# Mutating a nanobody against a LeuA allosteric domain

The target was the allosteric (dimerisation) domain of a 2-isopropylmalate synthase LeuA-type protein from a Myxococcales bacterium.

Target sequence: MGDTDNDEIGRAAAAALEAANTWRGERWFEAADIQLVLELNGGQAPVVTGWTARLGNVEIAGAATAVIALEMLRDVFRNTTASRRTRR

Starting nanobody: QVQLVESGGGLVQAGDSLRLSCAASGLTSSDNILGWFRQAPGREREFVASINYDGDTDYGTDSVKGRFAISRDNAKNTMYLQMNSLKPEDTAVYYCAALVLIRPGRYHIYWGQGTQVTVSS

Structure prediction before any mutation:
């Protein structure tokens, strides 16, 4: 994974947090509620398999970078806020 | 079991157009978002465009908006990226991606192998 500096991760996390609080309608979530997880597999020979981001009851798995995981988390909350436009 | 296969990349000159395709298989739900990402040498992979099952689109940067158009054919499970007025800064590996809701609250991103687009001046 081509990781970037902590400033970009921080900005993506802040955007995800803002989207989640907009969805919620109040300032409920805080930065500490975001979980960003490096996924590993391979038993005794560990291999990075991706990144997972979690906030509230939403989880994004399989992201190539931490930033993408957080961006997709943001986008899910933005899409859910406009949920009546996503017709199922 | 989700598989994404990109095609249509190549070497073109500035000002040219190019159309990328992404054939998706194994999508078991209509609740998915397909998208294009790109990665230039020495840079992180970045969002280009996305389209949901209903055809709602989104675009990453202002410099891409208005030049690129994403579309999908749900009958063929194929997504396209029409790239017009190409510039050398569009040079990158372009990746197809699918964001799939696999259970309530849980999304998984699936990735293609990438296709190279090179724009010479």
């Amino acid at each position: 994974m081509g990781d970037t500096d902590n400033d970009e991760i921080g900005r993506a996390a802040a955007a995800a947090l803002e989207a989640a609080n907009t969805w919620r309608g109040e300032r409920w979530f805080e930065a500490a509620d975001i979980q960003l997880v490096l996924e590993l597999n391979g038993g005794q020979a560990p291999v990075v398999t991706g990144w997972t981001a979690r906030l509230g009851n939403v989880e994004i798995a399989g992201a190539a970078t931490a930033v993408i995981a957080l961006e997709m988390l943001r986008d899910v909350f933005r899409n859910t806020t406009a949920s009546r436009r996503t017709r199922r | 079991q989700v598989q994404l296969v990109e095609s249509g990349g190549g070497l073109v000159q500035a000002g040219d157009s190019l159309r990328l395709s992404c054939a998706a298989s194994g999508l078991t739900s209509s609740d998915n978002i397909l998208g294009w990402f790109r990665q230039a040498p020495g840079r992180e992979r970045e969002f280009v465009a996305s389209i949901n099952y209903d055809g709602d689109t989104d675009y990453g940067t202002d410099s891409v908006k208005g030049r690129f158009a994403i579309s999908r054919d749900n009958a063929k499970n194929t997504m396209y990226l029409q790239m017009n007025s190409l510039k050398p800064e569009d040079t990158a590996v372009y990746y197809c991606a699918a964001l799939v809701l696999i259970r309530p609250g849980r999304y998984h991103i699936y990735w293609g192998q990438g296709t190279q687009v090179t724009v010479s001046s």

The site comprised a target strand (Val58 to Ala63), nearby loops and a helix running from Ile68 past Asn79. The binder's CDR3 paired with the strand through backbone hydrogen bonds, while its framework residues Phe37, Arg45 and Trp111 met target Ile68. Numbering is sequential along each chain rather than following an antibody scheme.

All structures and binding outcomes here were predictions, with no measurements behind them. Each trial mutated the parent sequence, meaning the best design up to that point, and was compared with it.

## Trial 1: Arg106→His

Binder Arg106, in CDR3, lay against target Glu59 and formed a salt bridge with it. On this prediction, Arg106→His would make binding stronger. Histidine stayed against Glu59 and hydrogen-bonded to it, so a shorter, less flexible polar partner may have suited this strand position better. The mutation was carried forward.

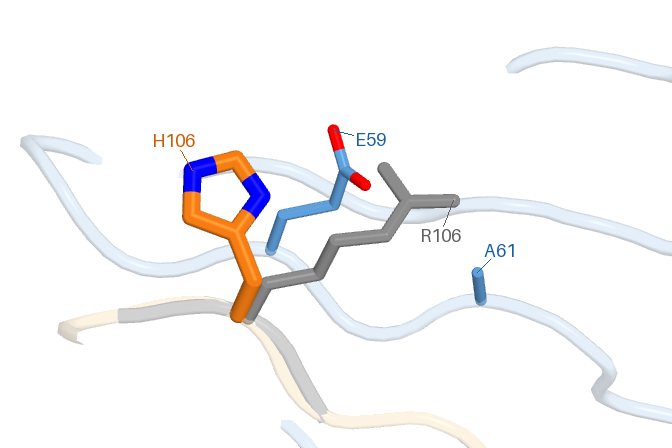
Arg106→His near target Glu59 and Ala61, with the old side chain gray, the new one orange and target residues blue. In every panel, a dashed line is a polar contact in that particular model; a bond that most other predictions lack is treated as absent in the text.

## Trial 2: Gly105→Ile and Tyr107→Arg

In CDR3, Gly105 made a backbone hydrogen bond to target Glu59. Tyr107 made backbone bonds to Glu59 and Ala61, and its ring touched target Val58, Ile60 and Val76. The pair made for a far worse predicted binder, with no reliable placement on the target. A charge in that hydrophobic patch was a plausible cause, though the two mutations could not be separated.

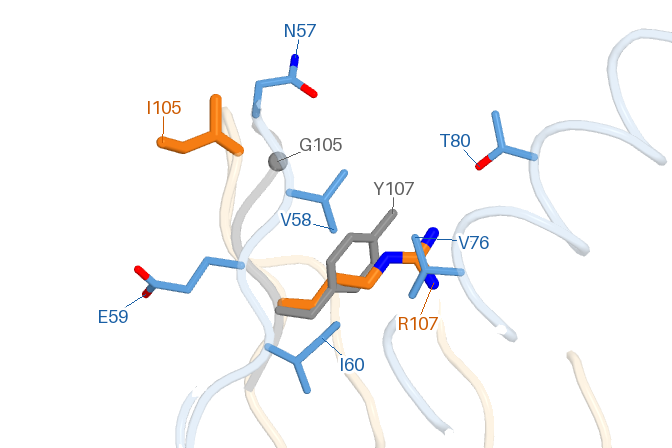
Tyr107→Arg and Gly105→Ile overlaid on the parent's pose, near target Asn57, Val58, Glu59, Ile60, Val76 and Thr80.

## Trial 3: Tyr107→Asn

Tyr107, whose ring covered target Val58, Ile60 and Val76, was changed alone. In the Tyr107→Asn variant, predicted recognition of the target was far poorer, and no dependable complex emerged. A small polar amide probably could not cover these nonpolar side chains.

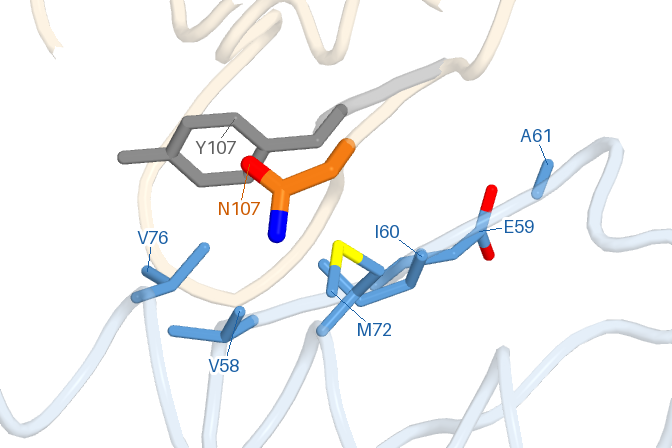
Tyr107→Asn overlaid on the parent's pose, near target Val58, Glu59, Ile60, Ala61, Met72 and Val76.

## Trial 4: Gly105→Phe and Ile109→Val

Gly105 met target Glu59 through its backbone. Ile109, also in CDR3, touched target Ile60, Ala63 and Met72 and made a backbone bond to Ala61. With both altered, the binder's modelled grip stayed about as it was. Phe105 added contact with target Asn57 and Val58, Val109 exchanged Ile60 for Gly62, and the backbone bonds survived. The effects may have been small or offsetting, and the parent sequence was kept.

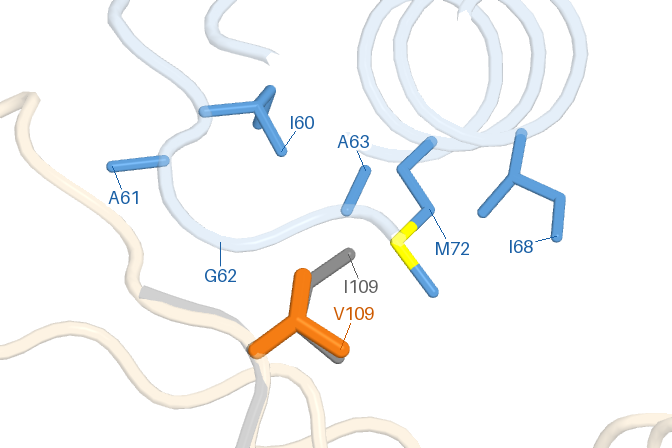
Ile109→Val near target Ile60, Ala61, Gly62, Ala63, Ile68 and Met72.

## Trial 5: Leu99→Phe and Tyr107→His

Leu99, in CDR3, rested against target Ile60 and Met72, sharing Ile60 with Tyr107. On this prediction, the two mutations would make binding far weaker. The binder found no convincing position. Phenylalanine may have crowded the patch, or histidine may have been too small and polar for it.

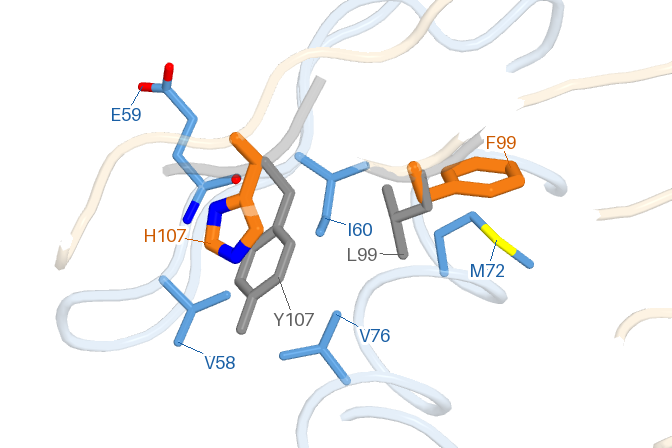
Tyr107→His and Leu99→Phe overlaid on the parent's pose, near target Val58, Glu59, Ile60, Met72 and Val76.

## Trial 6: Tyr107→Leu

Here an aliphatic side chain replaced the ring lying over target Val58, Ile60 and Val76. Tyr107→Leu made for a far worse predicted binder, whose placement was uncertain. Hydrophobicity alone appeared insufficient, suggesting a need for a broad aromatic face.

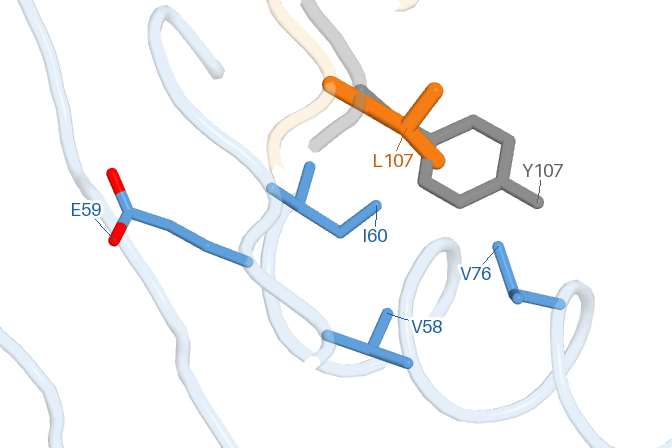
Tyr107→Leu near target Val58, Glu59, Ile60 and Val76.

## Trial 7: Asp58→Leu and Arg103→Pro

Binder Asp58, in CDR2, sat near the like charge of target Asp75, while Arg103 in CDR3 only grazed target Glu59. Predicted recognition was far poorer in this variant, which had no trustworthy pose. Proline may have distorted CDR3, or leucine may have suited its charged surroundings badly. Neither was tested alone.

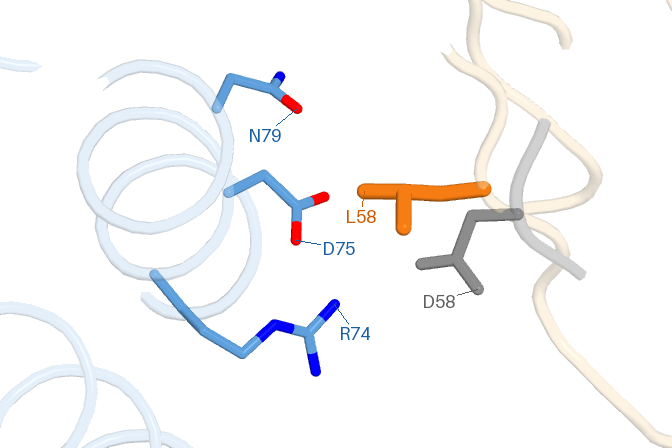
Asp58→Leu near target Arg74, Asp75 and Asn79.

## Trial 8: Asn52→Tyr

Asn52, in CDR2, hydrogen-bonded to Asn79 on the target helix. The mutation greatly loosened the binder's modelled grip, leaving no well-defined complex. The bulky ring probably could not fit where the short amide had made its bond.

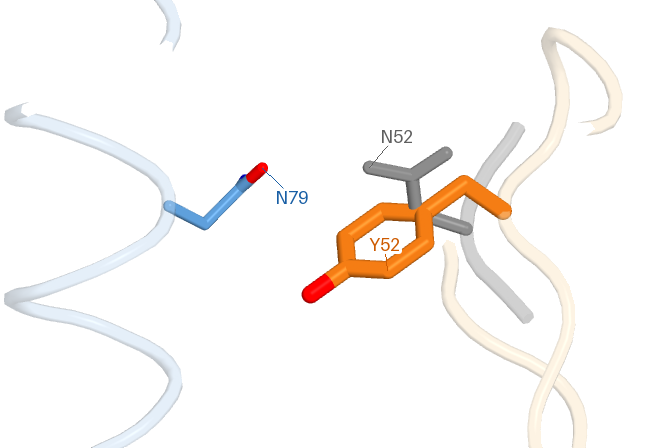
Asn52→Tyr near target Asn79.

## Trial 9: Asp56→Asn and Tyr107→Trp

Asp56, in CDR2, had no lasting contact with the target, whereas Tyr107 touched target Val58, Ile60 and Val76. On this prediction, the pair would make binding stronger. Trp107 kept both backbone bonds and the Ile60 and Val76 contacts but lost Val58, and binder Ile109 gained target Gly62.

The broader ring plausibly suited the patch. Asn56 still made no steady contact, but the removal of its charge could also have contributed. Both mutations were carried forward.

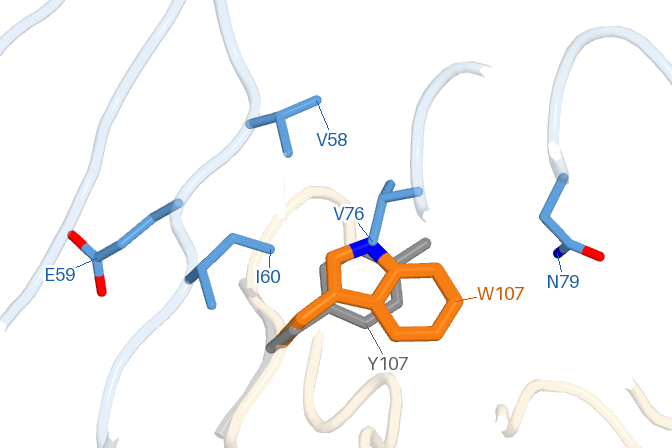
Tyr107→Trp near target Val58, Glu59, Ile60, Val76 and Asn79.

## Trial 10: Gly105→Ser and His108→Met

Gly105 was backbone-bonded to target Glu59, and His108 in CDR3 leaned on target Ala61. The mutations made for a worse predicted binder. Both interactions remained, and Ser105 even added a hydrogen bond to target Asn57. The contacts did not explain the decline.

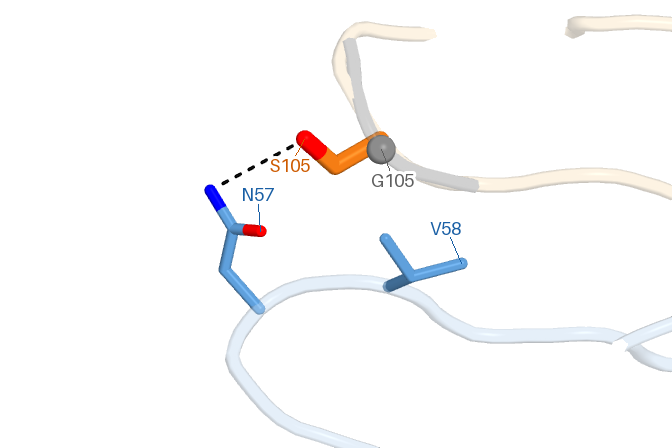
Gly105→Ser near target Asn57 and Val58.

## Trial 11: Asn52→Ser and Ile109→Trp

Asn52 bonded to target Asn79, and Ile109 sat among target Ile60, Gly62, Ala63 and Met72. In this variant, predicted recognition was far poorer, with no credible docking. Serine may have fallen short of Asn79, or tryptophan may have overfilled its space.

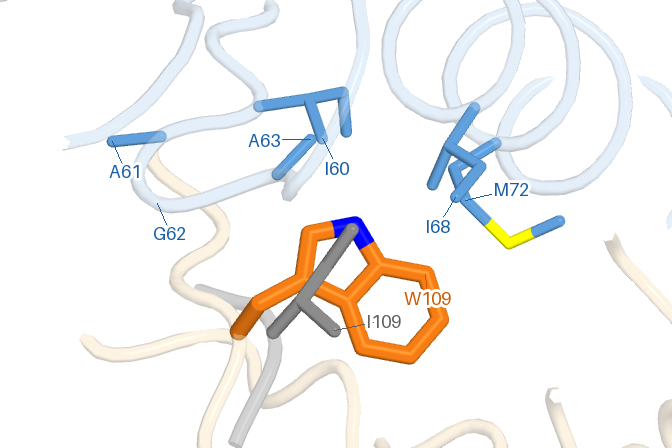
Ile109→Trp near target Ile60, Ala61, Gly62, Ala63, Ile68 and Met72.

## Trial 12: Ile109→Trp

Ile109, lodged between the target strand and Met72, was now mutated alone. The binder's modelled grip was greatly loosened, and its position was again unresolved. Tryptophan was probably too large for this space. It was enough to account for the previous result, leaving the effect of Asn52→Ser unknown.

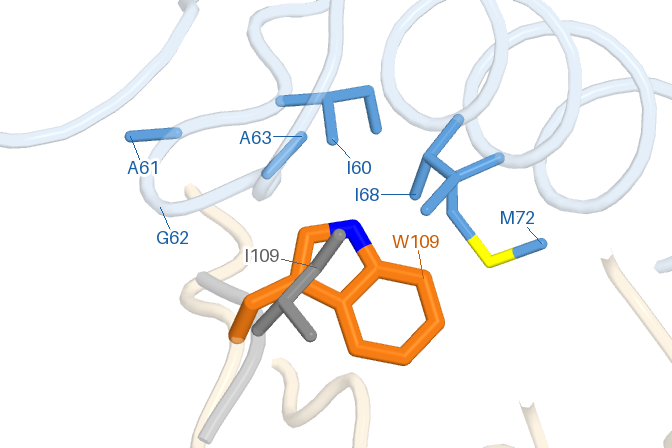
Ile109→Trp overlaid on the parent's pose, near target Ile60, Ala61, Gly62, Ala63, Ile68 and Met72.

## Trial 13: Asp58→Ser

In the current parent sequence, binder Asp58 formed salt bridges with target Arg74 and Arg78 but also lay close to target Asp75. On this prediction, Asp58→Ser would make binding stronger. Serine only brushed those residues. Relief from repulsion by Asp75 may have outweighed the lost salt bridges, with a small polar group still suiting the charged surface. The mutation was carried forward.

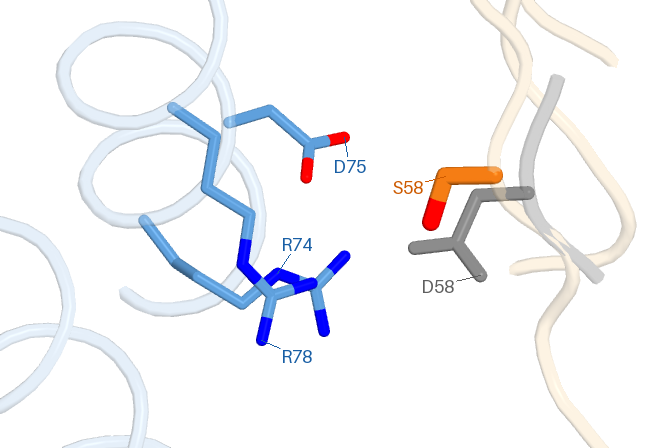
Asp58→Ser near target Arg74, Asp75 and Arg78.

## Trial 14: Leu99→Asp

Leu99 now touched target Ile60, Met72 and Val76. Against the target, Leu99→Asp made for a far worse predicted binder, lacking a reliable pose. Burying a carboxylate among nonpolar side chains was probably too costly.

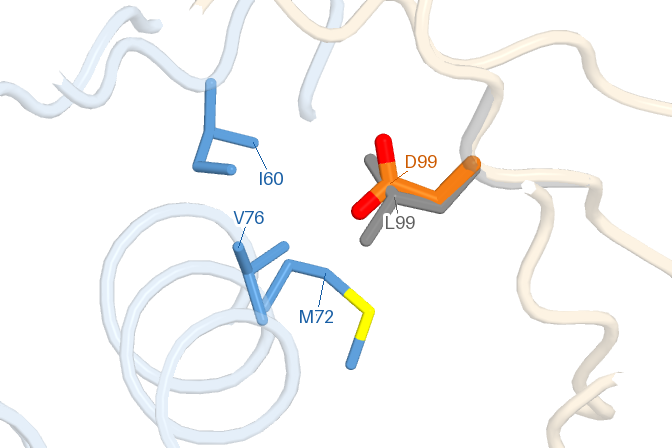
Leu99→Asp overlaid on the parent's pose, near target Ile60, Met72 and Val76.

## Trial 15: Ile109→Asp

Ile109 lay against target Ile60, Gly62, Ala63 and Met72. In the Ile109→Asp variant, predicted recognition was far poorer, and no arrangement of the complex was convincing. The pocket apparently offered nothing to compensate a buried negative charge.

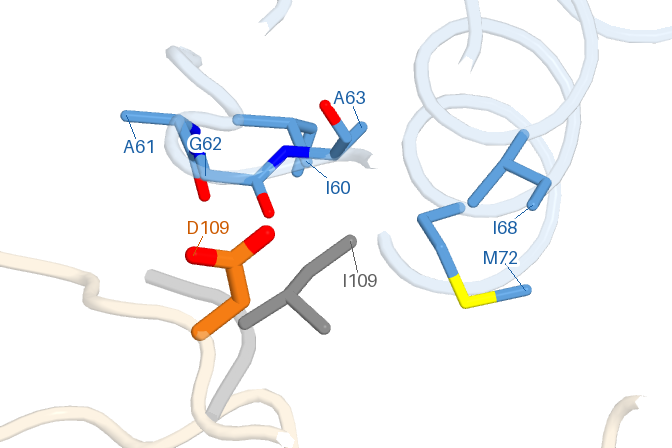
Ile109→Asp overlaid on the parent's pose, near target Ile60, Ala61, Gly62, Ala63, Ile68 and Met72.

## Trial 16: Leu99→Val

Leu99, in contact with target Ile60, Met72 and Val76, was shortened to valine. The binder's modelled grip was thereby tightened. Val99 touched only Met72, so added contact was not the explanation. A compact nonpolar residue may have let its neighbours settle more comfortably. The mutation was carried forward.

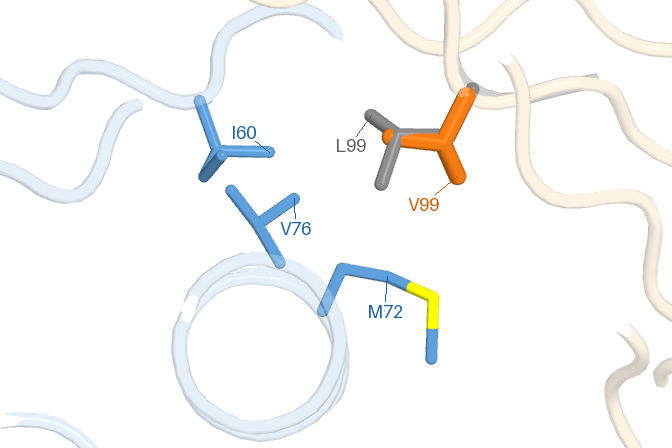
Leu99→Val near target Ile60, Met72 and Val76.

## Trial 17: Ile109→Ser

Ile109 still filled the space bounded by target Ile60, Gly62, Ala63 and Met72. On this prediction, Ile109→Ser would make binding weaker. Serine kept the Ala61 backbone bond and the Met72 contact, and added hydrogen bonds to the backbone of target Ala61, Gly62 and Ala63.

Elsewhere, binder Ser58 gained a bond to target Arg78, Val99 reached Ile60 and Trp111 reached Met72, while binder Glu44 and Phe47 lost target Thr65 and Met72, respectively. The gains apparently did not repay the lost hydrophobic filling.

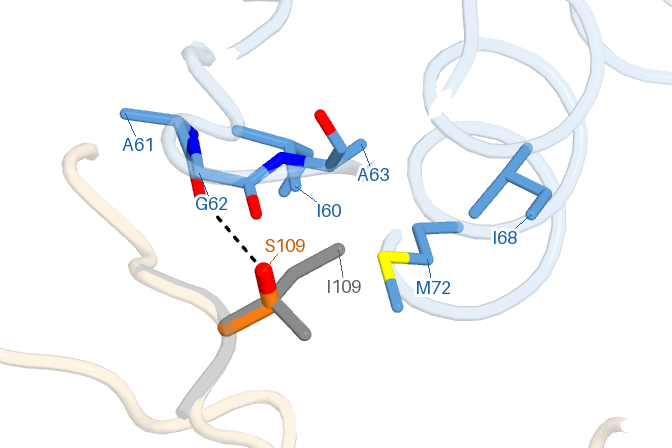
Ile109→Ser near target Ile60, Ala61, Gly62, Ala63, Ile68 and Met72.

## Trial 18: His108→Asn

His108 rested against target Ala61. His108→Asn made for an essentially unchanged predicted binder. Asparagine only skimmed Ala61 and Gly62, suggesting that the ring's contact contributed little. The parent sequence was kept.

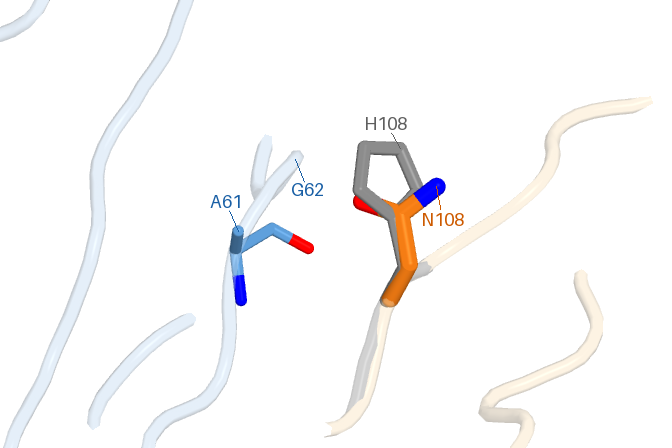
His108→Asn near target Ala61 and Gly62.

## The resulting design

The best design came from trial 16 and carried Asp56→Asn, Asp58→Ser, Leu99→Val, Arg106→His and Tyr107→Trp. It was predicted to bind far better than the starting nanobody, with a confidently modelled interface.

Final sequence: QVQLVESGGGLVQAGDSLRLSCAASGLTSSDNILGWFRQAPGREREFVASINYDGNTSYGTDSVKGRFAISRDNAKNTMYLQMNSLKPEDTAVYYCAAVVLIRPGHWHIYWGQGTQVTVSS

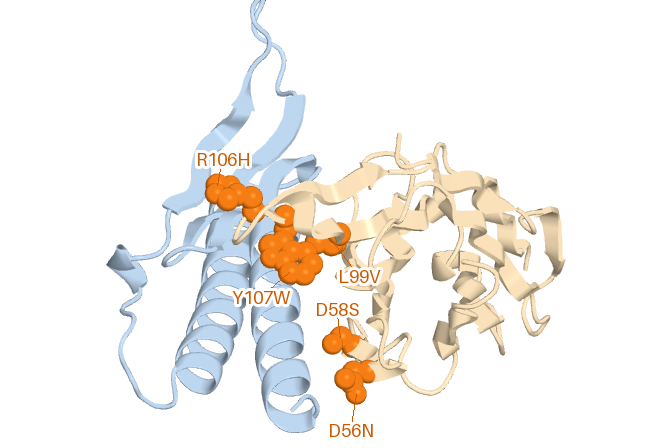
The final complex, with the target pale blue, the binder pale orange and side chains differing from the start as orange spheres.

## What this target wants from a binder

The predictions favored a CDR3 that paired with the target strand, with binder positions 105, 107 and 109 backbone-bonded to Glu59 and Ala61. Position 107 needed a large aromatic side chain over target Ile60 and Val76, and the best design had tryptophan there. Position 109 suited a medium-sized branched hydrophobe, and position 99 a compact one against target Met72. Binder Phe37, Arg45, Phe47 and Trp111 covered the surface around target Ile68 and Met72, though they were never varied.

Around this core, the predictions favored histidine at 106 facing target Glu59, asparagine at 52 facing target Asn79, and a small neutral polar residue at 58 near target Asp75. Position 108 tolerated asparagine. They argued against negative charge at 99 or 109, bulky rings at 52 or 109, smaller side chains at 107, and trading hydrophobic filling at 109 for extra hydrogen bonds.